Researcher: The target is the archaeal tRNA(fMet)-specific endonuclease VapC, with this sequence: MIRMVEVLVDTSFIIAMANIPIKGMDRLEVKLGRVEFLIPDVVVKELERIAIDAGVKRAREARAALQLIYDARFRSKARMIDITKVSDTEGKSAKEGKVGSKVDDLIVGYAESAGCYVATLDREMIRRLRGRCAGIITLQDDTLTIA

The starting binder is this antibody Fv: VH: EVQLQESGPSLVKPSQTLSLTCSVTGDDVADDIWSWIRKFPGNKLEYMGYIDDDDDRNYHPSLKSRISITRDTSKNQYYLQLNSVTTEDTATYYCARFQLEYWGQGTSVTVSS VL: DIVLTQSPATLSVTPGDSVSLSCRASQSVVIFLHWYQQKSHESPRLLIKYTSSLESGIPSRFSGSGSGTDFTLSINSVETEDFGMYFCQQDFSNPFTFGGGTKLEIK

Backbone model:
Amino acid sequence: MIRMVEVLVDTSFIIAMANIPIKGMDRLEVKLGRVEFLIPDVVVKELERIAIDAGVKRAREARAALQLIYDARFRSKARMIDITKVSDTEGKSAKEGKVGSKVDDLIVGYAESAGCYVATLDREMIRRLRGRCAGIITLQDDTLTIA
Amino acid sequence: EVQLQESGPSLVKPSQTLSLTCSVTGDDVADDIWSWIRKFPGNKLEYMGYIDDDDDRNYHPSLKSRISITRDTSKNQYYLQLNSVTTEDTATYYCARFQLEYWGQGTSVTVSS
Amino acid sequence: DIVLTQSPATLSVTPGDSVSLSCRASQSVVIFLHWYQQKSHESPRLLIKYTSSLESGIPSRFSGSGSGTDFTLSINSVETEDFGMYFCQQDFSNPFTFGGGTKLEIK
């Protein structure tokens, strides 16, 4: 039986995947097992916002990430999930419609609760996640590495 | 405040090159994405292509071999050149700024011998 | 190419009626679906961008909804100036494409 490993992605990682020819997936899967990417709905909404509101270059990068998410070949290795329903944390401050300002907090909370891997390029996210999830996947240049 | 105006011939013979100019006021042609769209008889719209702020071009695949979009920032104009036209290129041609909130008035071009 | 199929091709109504125009995409365009009006001898006019965002200066009787592959333009209480052609357009994937249009005409 092939071991399956769930990897939660943040916005920084999915943008990189869409805009850089990523290397090292085979070696990563030899080490960890078959990877299934988990794409948070809040990350998709953040990408939509960037594609509408950001400067030309950043908006194009976000659109490329959305195109990757909806590509049939990528979808065979990925699924979208709703991470806002993981906990009954404090309802007031979390529910005030500031999803973009709380996306990182939701990712950390879900990963800690579910015990999954997290893929991110953000050094602050790496720092927050150490010892709180199954592991952290990042990039060194264009190559996947475990942080 | 952004205004676009097409100019060029209204009649072109088959096999010749169609050349159109879009004059822009109220915006800088160097800084945005500028498009050409055409409307055929029968109300079918076709997005022909664009030139972006990095001088990259994106063209409809069916036109790629014979279309060129260029700009002249000193005149604040951008241009359409369509080679080897046929009667099937008869249409109203529009210039428009990307996201298509600003359109020119359109110029009717007939391809006929 | 993403094909946008608009229906109905023609919609005959009396001023004051409320109507809905359909646009169906052959594959997902997420929210990158826009609506235009074109009256006789005029250039297209942007009504709705990004599925549901009303363009400045457009009357509030116009609204848009949908996502992915199924989109609707709604006009609440059609006025005489609303008659003309309506087009949907996607800018999610190159080549960018338009729908075939819906003609809104007086009954």

Which site are we looking at?

Modeller: A helical surface made of target E48, A51, I52, V56, K57, R60, R63, L66, Q67 and Y70. Binder residues carry HC for heavy chain or LC for light chain, numbered sequentially along each. Every structure and outcome here is predicted, and nothing is measured. The starting design has no reliable placement on the target.

Researcher: Does LC F92->N weaken or strengthen the binder's grip?

Modeller: It weakens the predicted grip. An aromatic ring in CDR-L3 gives way to a small polar amide, but neither version docks convincingly, so contacts cannot explain the loss. The start remains our baseline, the best design so far.

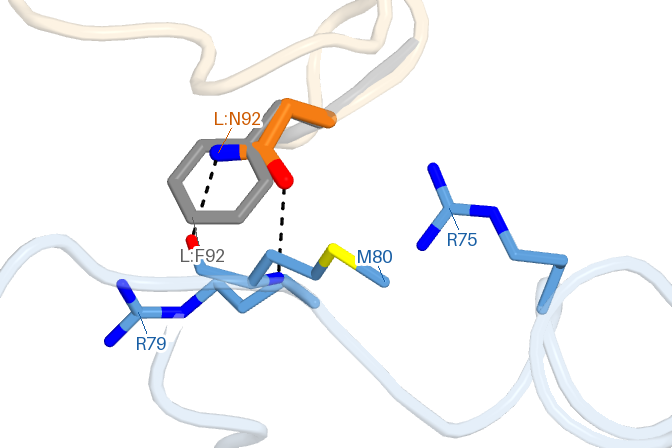
LC F92->N near target R75, R79 and M80, with the old binder overlaid on the new pose, the old side chain gray, the new one orange and target residues blue. The close-ups each come from a single predicted structure, whose polar contacts are dashed; the text follows the consensus of the predictions, so the two can differ.

Researcher: Would LC I31->Q + LC F32->I bind less well than the baseline?

Modeller: Yes, less well, by prediction. CDR-L1 gains an amide and loses a ring. There is still no dependable pose, and the two effects cannot be separated.

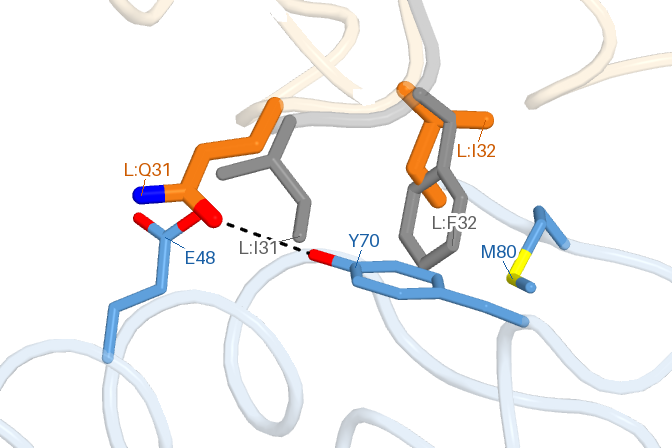
LC I31->Q + LC F32->I near target E48, Y70 and M80, with the old binder overlaid on the new pose.

Researcher: Is HC D53->S + LC D91->Q a gain, a loss or neutral for binding?

Modeller: A predicted loss. CDR-H2 and CDR-L3 each give up a negative charge, and the placement stays too uncertain to say why that hurts.

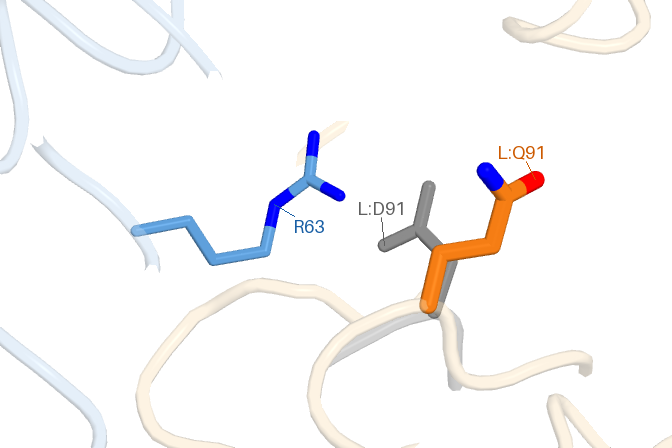
LC D91->Q with target R63.

Researcher: How does binding shift, if at all, with LC D91->Y?

Modeller: It is computed to shift downward. A bulky aromatic replaces the short CDR-L3 acid, with no trustworthy contacts before or after.

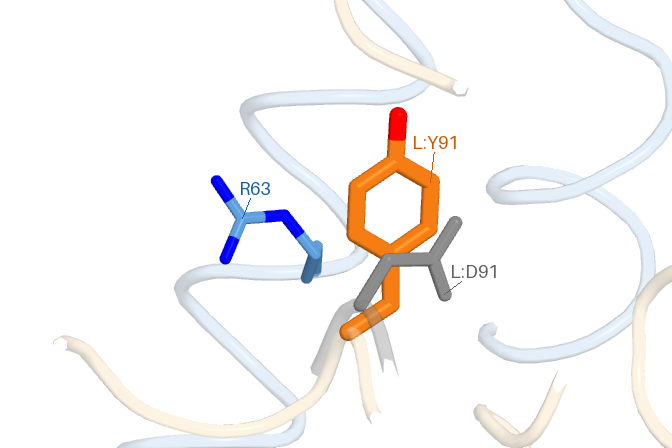
LC D91->Y with target R63.

Researcher: Suppose HC D52->E + LC I31->H were present. Would this be a poorer binder?

Modeller: Yes, a poorer one is predicted. The CDR-H2 acid grows by one carbon and CDR-L1 gains a polar ring, yet the binder remains unsettled.

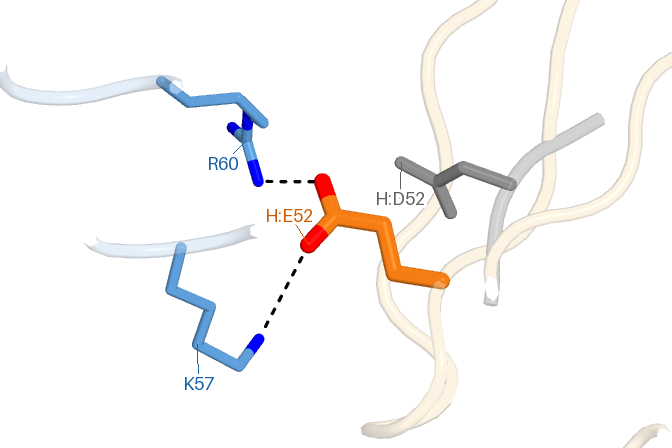
HC D52->E with target K57 and R60.

Researcher: Is complex formation favoured or disfavoured by HC D54->E + LC F32->D + LC D91->E?

Modeller: Disfavoured, as modelled. Acids lengthen in CDR-H2 and CDR-L3, and another replaces the CDR-L1 ring. No clear interface emerges to interpret, and the baseline is still the starting design.

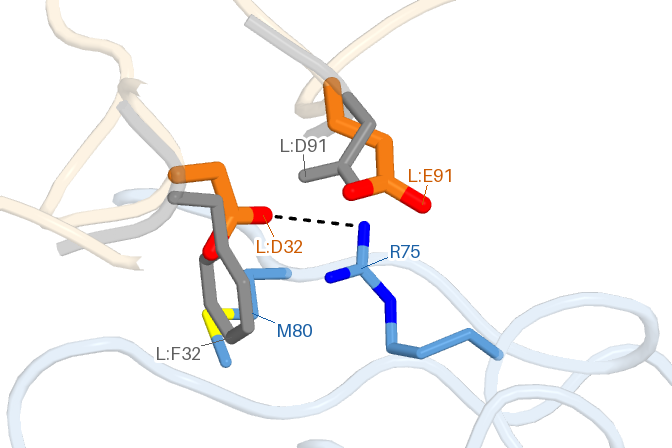
LC F32->D + LC D91->E near target R75 and M80, with the old binder overlaid on the new pose.

Researcher: Does HC I33->E + LC N94->E weaken or strengthen the grip?

Modeller: It greatly strengthens the predicted grip, and the binder now takes a definite position. In CDR-L3, LC E94 forms salt bridges with target R60 and R63, which a neutral asparagine cannot do. Those arginines lie about one helical turn apart, so one carboxylate can reach both. In CDR-H1, HC E33 rests against target V56. The charge pairing plausibly anchors the complex, although this round isolates neither change. Both enter the baseline.

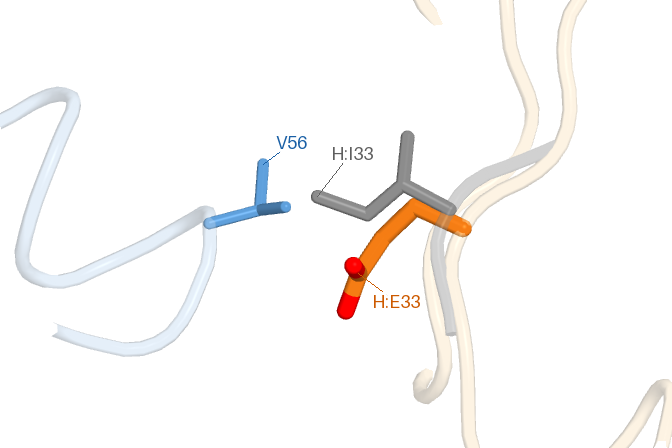
HC I33->E near target V56, with the old binder overlaid on the new pose.

Researcher: Would HC Y50->F bind less well than this new baseline?

Modeller: Yes, far less well in the prediction. This CDR-H2 tyrosine lies against target V56, and with phenylalanine the defined pose disappears. Only a hydroxyl is removed, so that group seems to matter, though contact with a valine does not explain why. Tyrosine stays.

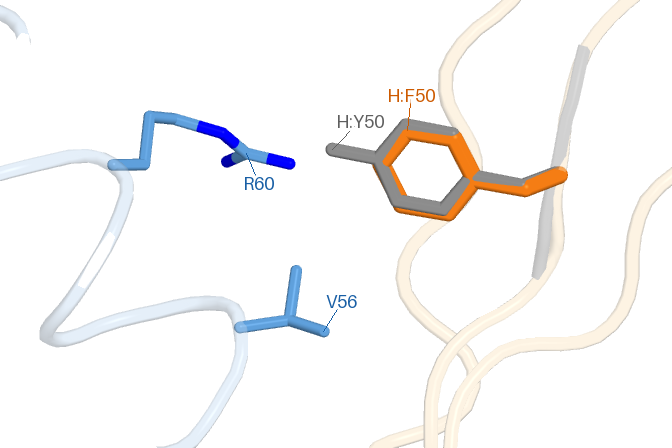
HC Y50->F near target V56 and R60, with the variant overlaid on the earlier design's pose.

Researcher: Label LC I31->K + LC F92->L as gain, loss or neutral.

Modeller: A predicted gain, and both carry forward. LC I31 simply touches target E48, whereas lysine keeps that contact and adds a salt bridge. LC F92 sits against target L66 and Q67, with backbone hydrogen bonds to target R63 and Q67. Leucine sits against target R63 and Q67, keeping the backbone bond to the latter. Nearby, LC S93 gains a hydrogen bond to target Q67, while LC V30 loses touch with target E48. The new charge pair is an attractive explanation, but the leucine may contribute too.

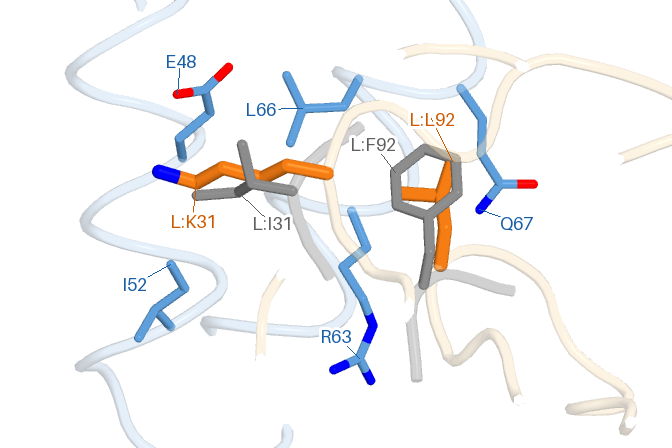
LC I31->K + LC F92->L with target E48, I52, R63, L66 and Q67.

Researcher: Which way, if any, does binding move with HC E33->D + HC D56->W?

Modeller: Downward, by prediction, so neither is kept. The shorter HC D33 still reaches target V56. In CDR-H2, HC D56 has a salt bridge with target K57, which tryptophan trades for contact with target R60. LC E94 also loses its bridge to that arginine. I infer that the added bulk does not repay the lost charge pairing, though shortening HC E33 could also cost something.

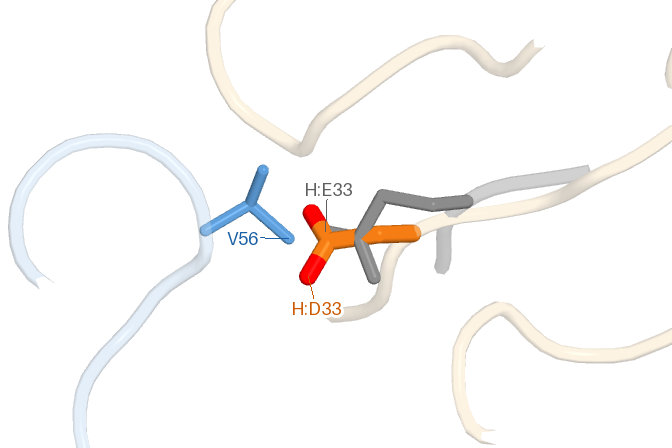
HC E33->D with target V56.

Researcher: With LC S93->V in place, would the binder be poorer?

Modeller: Yes, it is expected to be poorer. Serine's hydrogen bond to target Q67 becomes a nonpolar contact, and neighbouring LC L92 loses both its backbone bond and its packing with that glutamine. The branched valine may crowd this stretch of the loop. The baseline stands.

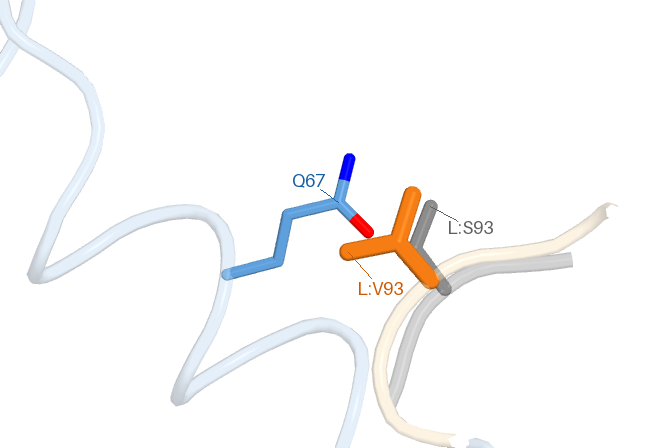
LC S93->V with target Q67.

Researcher: Does LC V30->I + LC F32->Y favour or disfavour the complex?

Modeller: It strongly disfavours the modelled complex. LC I30 keeps valine's contact with target Y70 and adds target L66. LC F32 lies on a hydrophobic patch of target A51, I52 and L66, whereas tyrosine exchanges target I52 for R63. HC Y50 picks up contact with target V56, and LC Y50 a hydrogen bond to target R63. However, LC K31 loses target E48 altogether, and LC L92 loses its backbone bond to target Q67. The larger side chains may displace their neighbours, with neither individually to blame. Both are dropped.

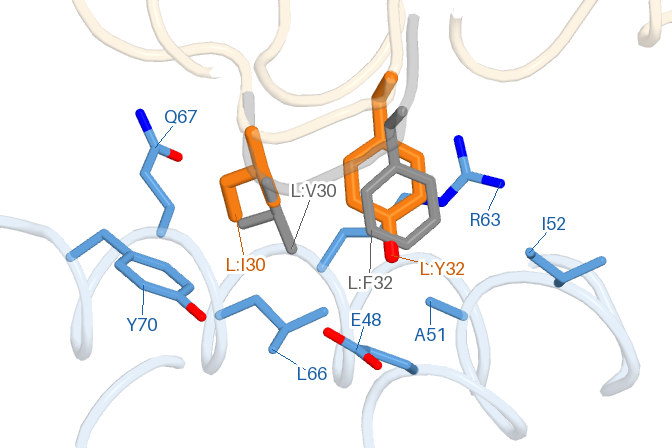
LC V30->I + LC F32->Y with target E48, A51, I52, R63, L66, Q67 and Y70.

Researcher: Is the grip weaker or stronger with LC S93->A?

Modeller: Stronger, as predicted, and alanine joins the baseline. It replaces the hydrogen bond to target Q67 with simple packing, as valine does, but leaves the contacts of LC L92 intact. That suggests a compact fit matters more here than serine's hydroxyl.

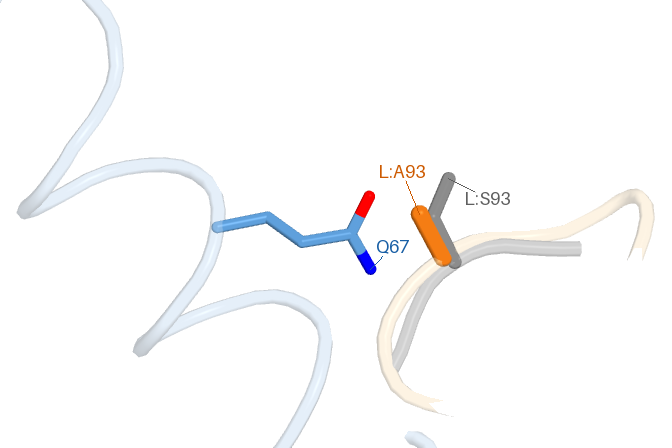
LC S93->A with target Q67.

Researcher: Would HC D55->G + HC R57->T + LC D91->S bind less well than the baseline?

Modeller: No, it is predicted to bind better, and all three are kept. Neither CDR-H2 position touches the target consistently, before or after. LC D91 has a salt bridge and a backbone hydrogen bond to target R63, which serine only grazes. LC F32 leaves that arginine and gains target E48, LC L92 gains a backbone bond to target R63, and HC Y50 settles against target V56. A better overall seating may outweigh the lost bridge, but no single change can take the credit.

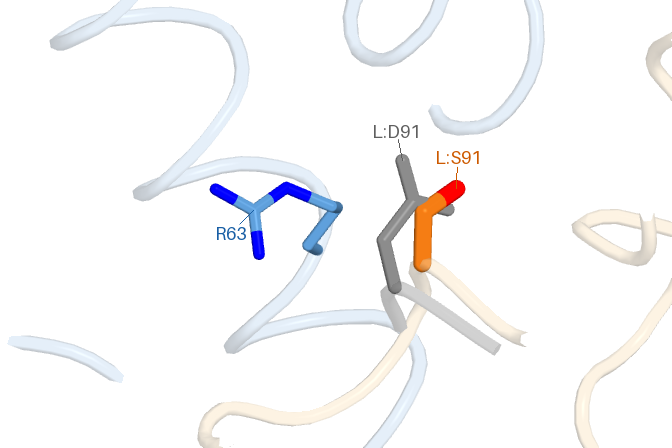
LC D91->S with target R63.

Researcher: Gain, loss or neutral for HC D28->S + LC P95->L + LC F96->H?

Modeller: A large predicted loss, so the baseline holds. HC position 28 in CDR-H1 and LC position 95 in CDR-L3 make no lasting target contact in either form. LC F96 leans on target R63, and histidine does not. Across the interface, HC Y50 loses target V56, while HC D52 and HC D56 lose their bridges to target K57. Replacing the rigid proline or its aromatic neighbour may reshape CDR-L3 and shift the heavy chain, though the three effects are entangled.

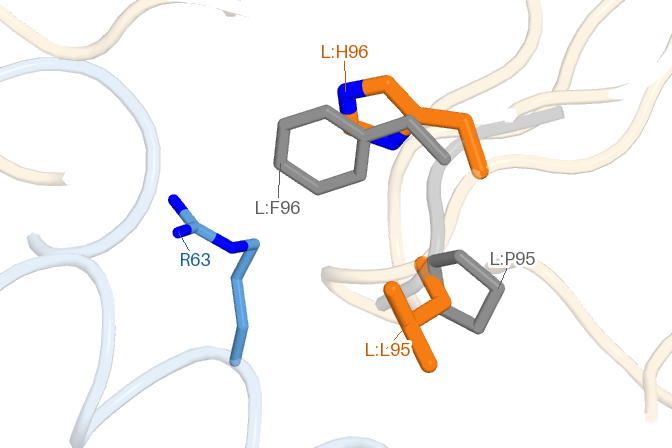
LC P95->L + LC F96->H with target R63.

Researcher: Which design is best overall?

Modeller: The one carrying HC I33->E + HC D55->G + HC R57->T + LC I31->K + LC D91->S + LC F92->L + LC S93->A + LC N94->E. Its interface is confidently modelled, and its predicted binding is far better than the start's.

Its sequence is: VH: EVQLQESGPSLVKPSQTLSLTCSVTGDDVADDEWSWIRKFPGNKLEYMGYIDDDGDTNYHPSLKSRISITRDTSKNQYYLQLNSVTTEDTATYYCARFQLEYWGQGTSVTVSS VL: DIVLTQSPATLSVTPGDSVSLSCRASQSVVKFLHWYQQKSHESPRLLIKYTSSLESGIPSRFSGSGSGTDFTLSINSVETEDFGMYFCQQSLAEPFTFGGGTKLEIK

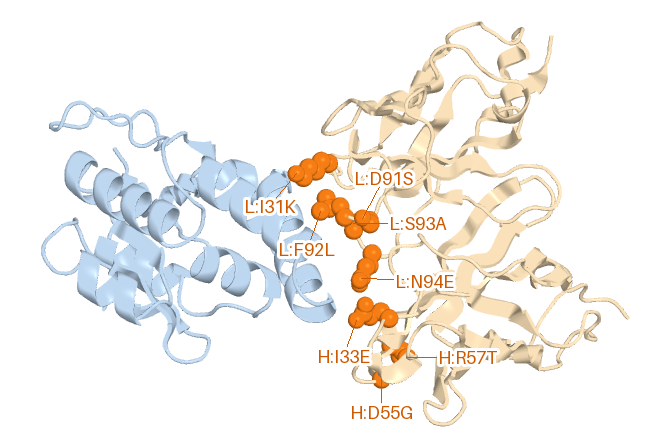
The whole final complex, with the target pale blue, the binder pale orange and side chains that differ from the start as orange spheres.

Researcher: What does this target want from a binder?

Modeller: The predictions favour complementary charges around closely fitted hydrophobic contacts. Acids at HC D52, HC D54 and HC D56 surround target K57, LC E94 pairs with target R60 and R63, and the positive LC K31 meets target E48. HC E33 and the rings of HC Y50 and HC F98 cover target V56. LC F32 occupies the patch of target A51, I52 and L66, with LC Y50 also on target I52 and LC F96 against target R63. Leucine at LC 92 and a small alanine at LC 93 suit target Q67, while LC S28 and LC V30 meet target Y70.

They disfavour removing the HC Y50 hydroxyl or putting valine at LC 93. With less certainty about the individual changes, they also argue against tryptophan at HC 56, enlarging LC V30 and LC F32 together, and replacing LC P95 and LC F96. A new contact is best judged by what it costs its neighbours.